# Editing a helical minibinder against a SnoaL-like domain-containing protein

The surface covered by the binder was a largely hydrophobic stretch of β-sheet on a SnoaL-like domain-containing protein, bordered by loops and a short helix. The 66-residue minibinder laid two helices across it, joined by a loop. All structures and effects described here were computed, and none was confirmed by experiment.

Target sequence: MHDQTPETVASSPGTAHSVTEATRAVVQEFLAARVAGDTERLVELFADKVDWVLADNPAVPWIRPRSTPTECAAQFTELMEHTVPEDMRASIDTVLVDGSDAALFGHLSGTVRATGKTFEGPYALRLTVEDGRITRHHLYENSLSISQACTP

Starting binder sequence: MTEAERELLRRLREIAKAFFAAIDRYREEKLGGKPLDEENPEDVQFQMAAIDEAMRRFREAREAAR

Folding the sequences together gives this model.
């Protein structure tokens, strides 16, 4: 009589996978909240102090220094308020999540309500997630196109 | 996930890491750590070209993995 265990597959100890999946979940919730315009959820997703990087762009009314959850979430609300919703086009061509870090690359276009002018360009976004909250939001976009669209 | 898929993912991550390193280096060396200035055509051109290059390399890596 043999005494045979049905299989020998050991589960990988998945601490690194676990961190990556936690980061992915926060990124997915962030994107969904952005699409839904869910400001309350956006506030909940940001850490108490966020490393926020975006080019200085004085002509653009939604761009200014930010670091608190309320300040960070407000940029997306203000973007929606200053643009024509049915004209906004966004693509996400590449999403990479590795541990606490995420990178998103894509293309964005829209129309500024006050001027009727359009902006467009590629973007790159770096996010870092710690303890279920975004601690870094570095956005690189076509700032000149956006500035020109905001100028009468 | 297959070994080929893992290798592609590793390559894509390296491309993204190189992009952010290039941006960080540009800011440190050319701008004293300050954000890019939208009124400076060289800064805008550098950023747009760097993003376009990263996206081209993503496409090439995916094509090479087929």

The binder's first helix presented L12, A16, F19, F20 and I23 to a patch that included target L96, F105 and Y140. Its second helix ran from target L144, past P122, to T94. Each variant was made from and compared with the template, the best design up to that point.

## V44A, M55L and R62A

Per the model, V44A, M55L and R62A together probably lowered affinity sharply. The alanines gave up the packing of V44 on target L144 and the hydrogen bond from R62 to target T94, while residue 55 moved from target D93 and G106 to P122. Contacts thus disappeared at both ends of the second helix, though no single edit could be blamed.

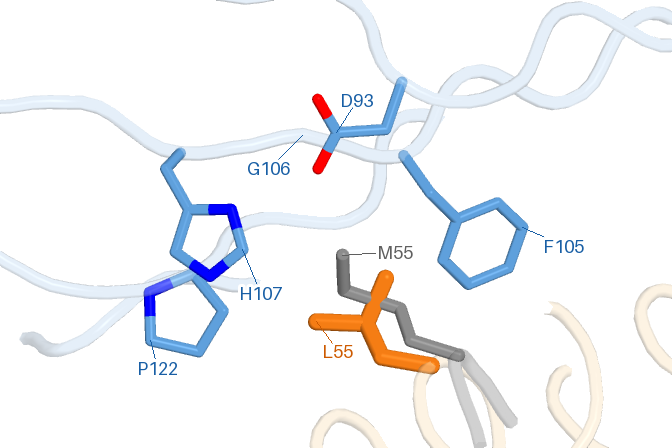
M55L near target D93, F105, G106 and P122, with the old side chain gray, the new one orange and target residues blue. Only one of the repeated predictions is pictured each time, with dashes for its possible hydrogen bonds; the discussion ignores those that don't recur across predictions.

## L12H

Carrying L12H, the binder was predicted to interact far more weakly than the template. L12, in the first helix, had rested against target L96, and with histidine the model could not place the binder reliably. A polar ring presumably made a poor partner for that leucine.

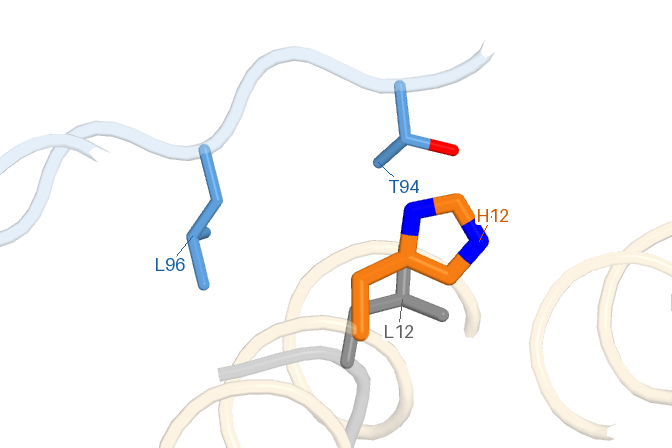
L12H beside target T94 and L96.

## L12D, Q47A and A54Y

The L12D, Q47A and A54Y variant was predicted to bind far worse. Its position on the target was uncertain, but each edit had a plausible cost. Aspartate brought charge to the site facing target L96, alanine removed the side chain that lay on target Y140 and hydrogen-bonded to the E141 backbone, and tyrosine added bulk opposite target F105.

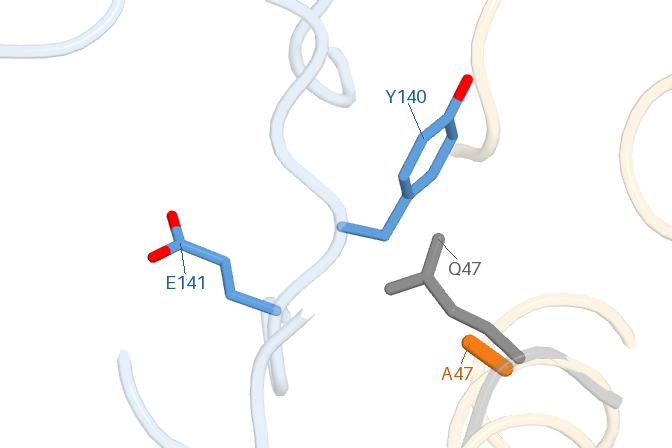
Q47A near target Y140 and E141, with the variant laid onto the earlier design's pose.

## A16S, L36S and I51L

With A16S, L36S and I51L, the modelled complex seemed much more loosely bound. A16 had faced target F105, loop residue L36 had grazed target A55 and D56, and I51 had sat among target P122, Y123, A124 and Y140. The serines made two nonpolar sites polar, but no dependable arrangement emerged to show which edit mattered.

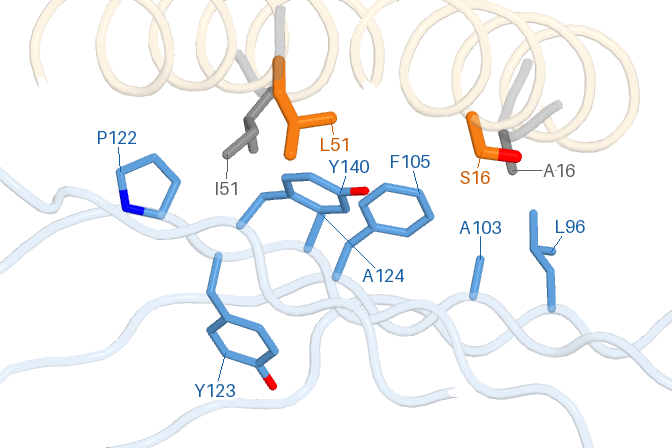
I51L and A16S near target F105, P122, A124 and Y140.

## R62L

Benchmarked against the template, the R62L variant ranked far lower for predicted binding. Leucine could not hydrogen-bond to target T94, and binder A16 and A54 also came away from target F105. The polar contact near the end of the second helix may therefore have helped seat both helices.

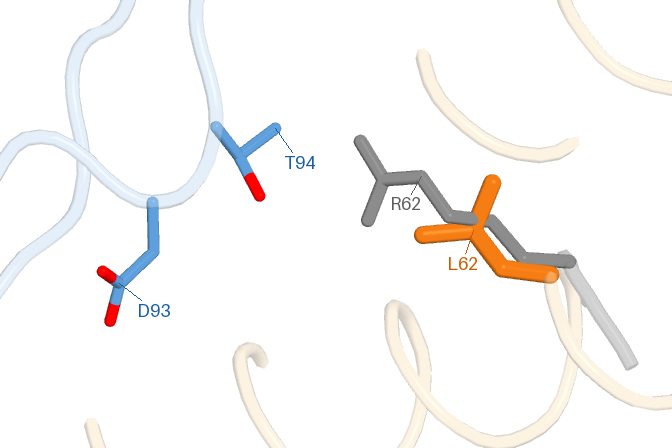
R62L beside target D93 and T94.

## Q47E

Q47E gave a better binder in the prediction. Like glutamine, glutamate lay against target Y140 and hydrogen-bonded to the backbone of target E141, where a carboxylate could be a stronger acceptor. In the binder's loop, E38 reached target L144, although D37 drew near the similarly charged target D56. These shifts only partly explained the gain. This variant became the template.

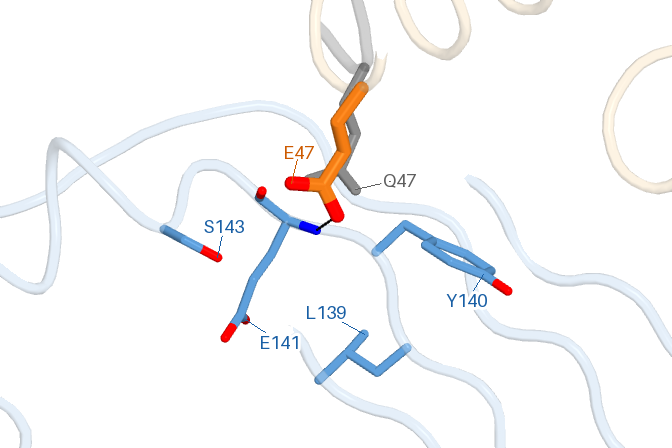
Q47E near target Y140, E141 and S143.

## I51L

According to the model, I51L alone probably reduced affinity greatly. Isoleucine had fitted against target P122, Y123 and Y140, whereas the leucine variant could not be positioned with confidence. Since the two residues are equally large and similarly hydrophobic, the difficulty probably lay in shape, given this template's neighboring side chains.

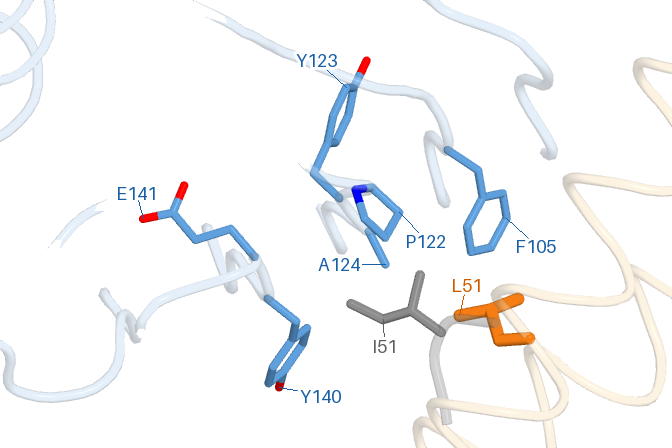
I51L among target P122, Y123, A124 and Y140.

## I51L, A54V and F58L

Carrying I51L, A54V and F58L, the binder formed a stronger predicted interaction than the template. L51 kept the isoleucine's partners and added target A124 and E141. V54 pressed on target F105, which alanine had only brushed, while L58 retained F105 but gave up the phenylalanine's contacts with target T94 and L96. Elsewhere, binder F20 reached target A124, L36 settled on target A55 and E38 hydrogen-bonded to target S147, although M55 left target D93.

Redistributing bulk along the second helix may have let leucine fit where it had not on its own. All three edits were carried forward into the template.

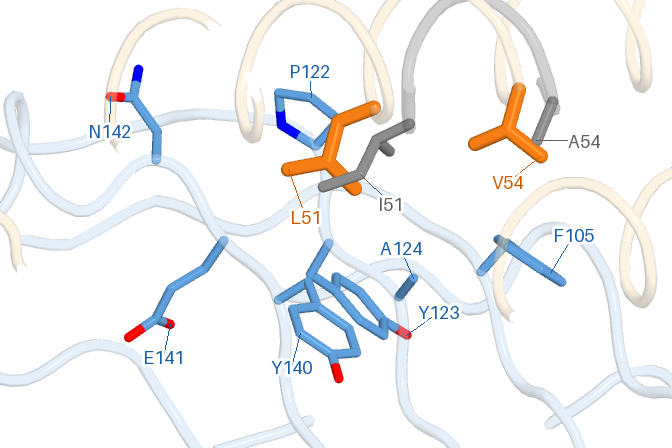
I51L and A54V near target F105, P122, A124 and Y140.

## I23M, E38Q and L58M

The I23M, E38Q and L58M variant was expected to bind about as well as the template. M23 still met target Y140. Q38 preserved the hydrogen bonds to target D56 and S147 but lost L144, suggesting that those bonds did not need a charge. M58 added target T94, while binder F19 lost target F105. The edits were not retained.

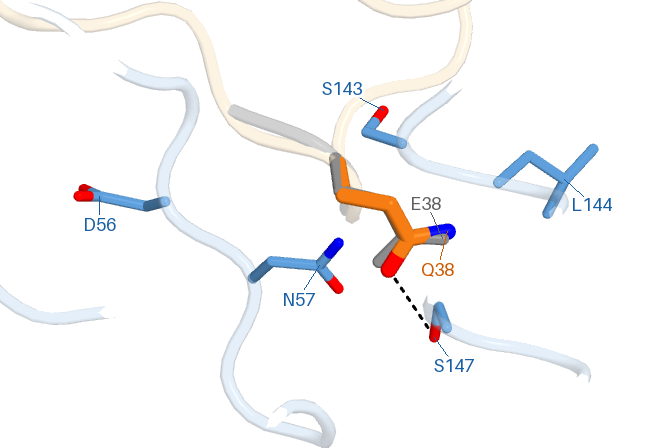
E38Q near target D56, N57, S143, L144 and S147.

## D37Y

With D37Y, the computed complex seemed about as tightly bound. Tyrosine removed the negative charge next to target D56 and lay against D56 and P58. The apparent repulsion had perhaps cost little at this loop position, and the template kept aspartate.

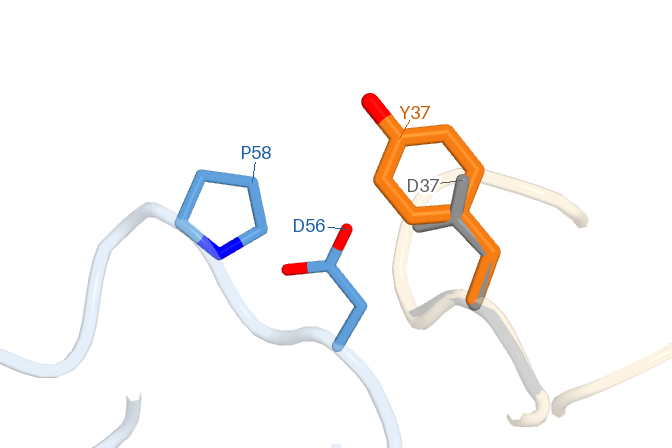
D37Y beside target D56 and P58.

## L51K

Against the template, the L51K variant ranked lower for predicted binding. Lysine stayed on target P122 and Y140 but left Y123 and A124. It hydrogen-bonded to the backbone of target E141, while binder E47 lost its own bond there and the loop lost contacts with target A55 and S147. The new polar contact apparently did not make up for the lost packing.

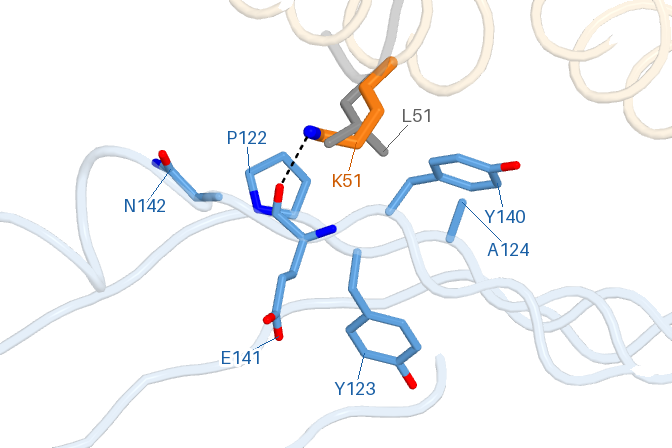
L51K among target P122, Y123, A124, Y140 and E141.

## A16Y, P35M and M55L

A16Y, P35M and M55L gave a far worse predicted binder. Y16 spread from target F105 to L96 and A103, and M35 lay along target V53 to D56, which proline had hardly reached. L55, however, lost target G106, and binder F20 and E38 lost target A124 and S147, respectively. Tyrosine may have crowded the sheet, or leucine may have lacked methionine's reach, but the combination left this unresolved.

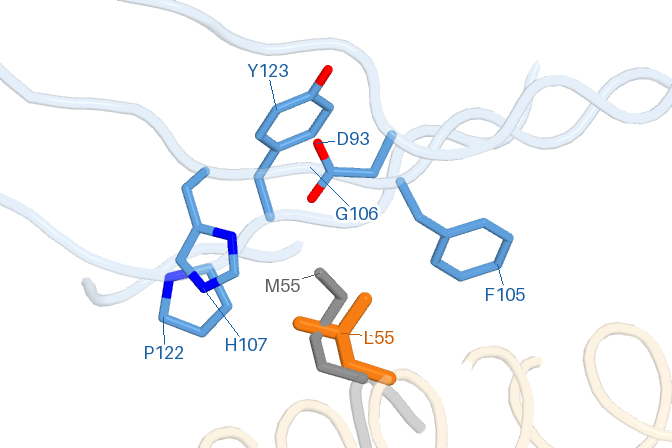
M55L near target F105, G106 and P122.

## L36G

Per the model, L36G probably weakened binding substantially. Glycine kept the backbone hydrogen bond with target D56 but had no side chain to rest on target A55. Binder F20, R27 and E38 also lost contacts with target A124, V53 and S147, respectively. Leucine had probably anchored a loop that glycine made more flexible.

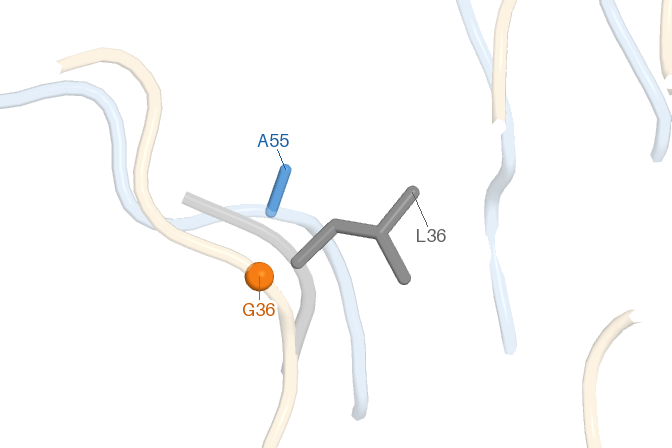
L36G beside target A55.

## M48Q

Carrying M48Q, the binder formed a predicted interaction that roughly matched the template's. In the second helix, packing against target P122 and N142 gave way to a hydrogen bond with N142. The trade appeared even, and methionine was kept.

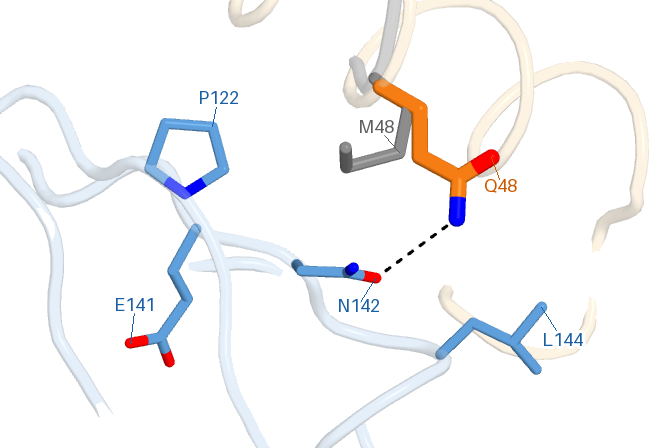
M48Q near target P122 and N142.

## F20L, D37L and L51M

The F20L, D37L and L51M variant bound worse in the model. F20 had spanned target A103, F105, A124, R126 and Y140, whereas leucine reached only R126. L37 rested on target D56, and M51 kept the leucine's partners except target E141. Loss of the broad aromatic ring was the likeliest cause, although it was not tested alone.

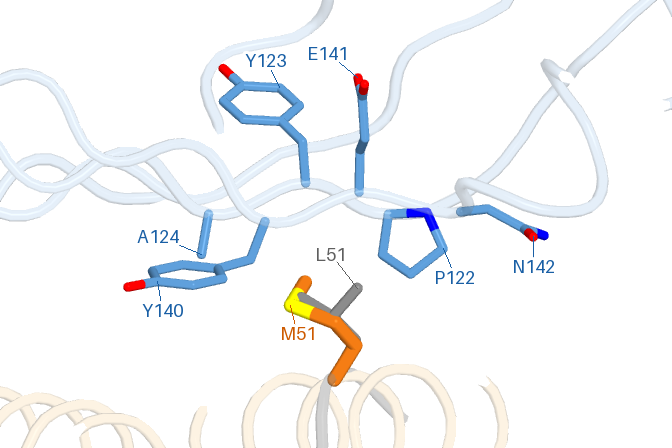
L51M among target P122, Y123, A124 and Y140.

## R13L, P35M and R62H

With R13L, P35M and R62H, the modelled complex seemed about as tightly bound as before. L13 exchanged a hydrogen bond to the backbone of target V97 for packing on target L96, and M35 again lined target V53 to D56. H62 lost the bond to the backbone of target D93 but, unlike the earlier alanine and leucine, kept the one to T94, which may explain why it was tolerated. The template was unchanged.

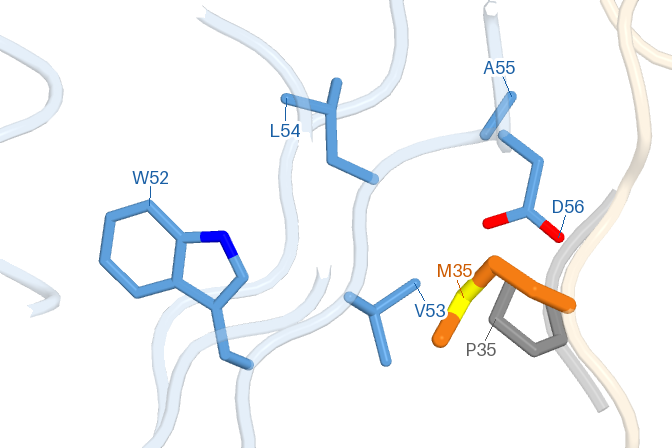
P35M alongside target V53, L54, A55 and D56.

## D52E

Compared with the template, the D52E variant ranked about equally for predicted binding. Aspartate had only skimmed target P122, and glutamate made no lasting contact, consistent with a peripheral position. Binder R62 lost its bond to the target D93 backbone without evident cost. The edit was not kept.

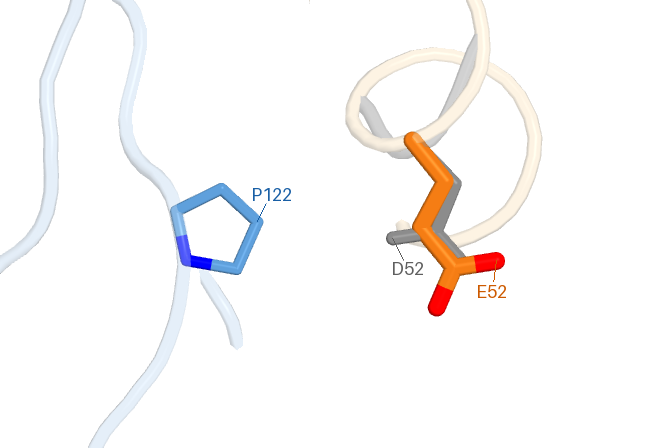
D52E near target P122.

## P35A, L36H and E39Q

P35A, L36H and E39Q gave a worse predicted binder. A35, like proline, made only glancing contact. H36 stayed on target A55 but traded the backbone bond with target D56 for a hydrogen bond to target S143, and Q39 left target P58. Binder F20, R27 and V44 lost contacts too, suggesting that altering the loop had disturbed both helices.

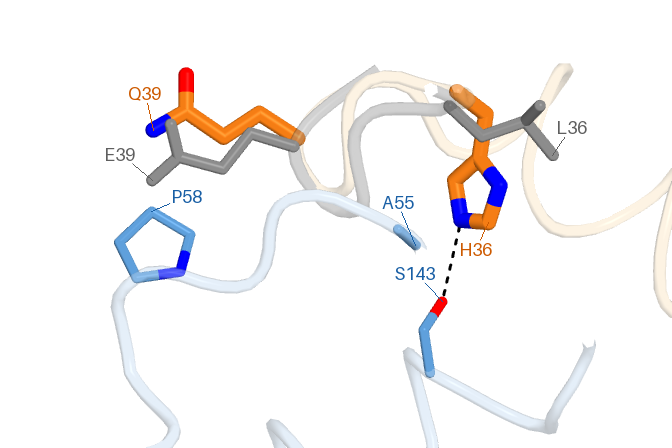
L36H and E39Q near target A55, P58 and S143.

## The resulting design

The best design carried Q47E, I51L, A54V and F58L. It was predicted to bind far better than the starting binder, and its interface was modelled with confidence.

Final binder sequence: MTEAERELLRRLREIAKAFFAAIDRYREEKLGGKPLDEENPEDVQFEMAALDEVMRRLREAREAAR

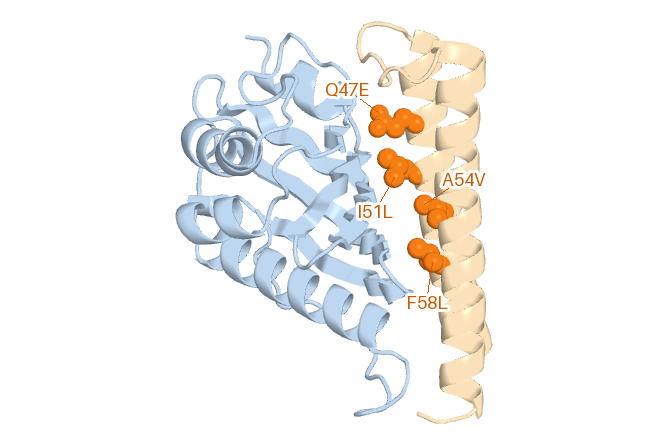
The whole final complex, with the target pale blue, the binder pale orange and side chains that differ from the start as orange spheres.

## Side chains for this surface

The predictions favored a hydrophobic core, with binder L12 on target L96, F20 spanning target F105 and Y140, and L51 between target P122 and Y140. Leucine at 51 was favored only alongside V54 and L58, both facing target F105. Around this core, the predictions favored glutamate at 47 against the target E141 backbone, a side chain at 62 able to hydrogen-bond to target T94, and leucine at 36 on target A55. Binder positions 37, 48 and 52 tolerated the changes tried.

The predictions argued against polar residues at binder position 12, lysine at 51, glycine at 36 and leucine at 62. Tyrosine at 16 and leucine at 20 or 55 were also suspect, although they appeared only in combinations. On this surface, complementary shape seemed to matter more than simply adding contacts.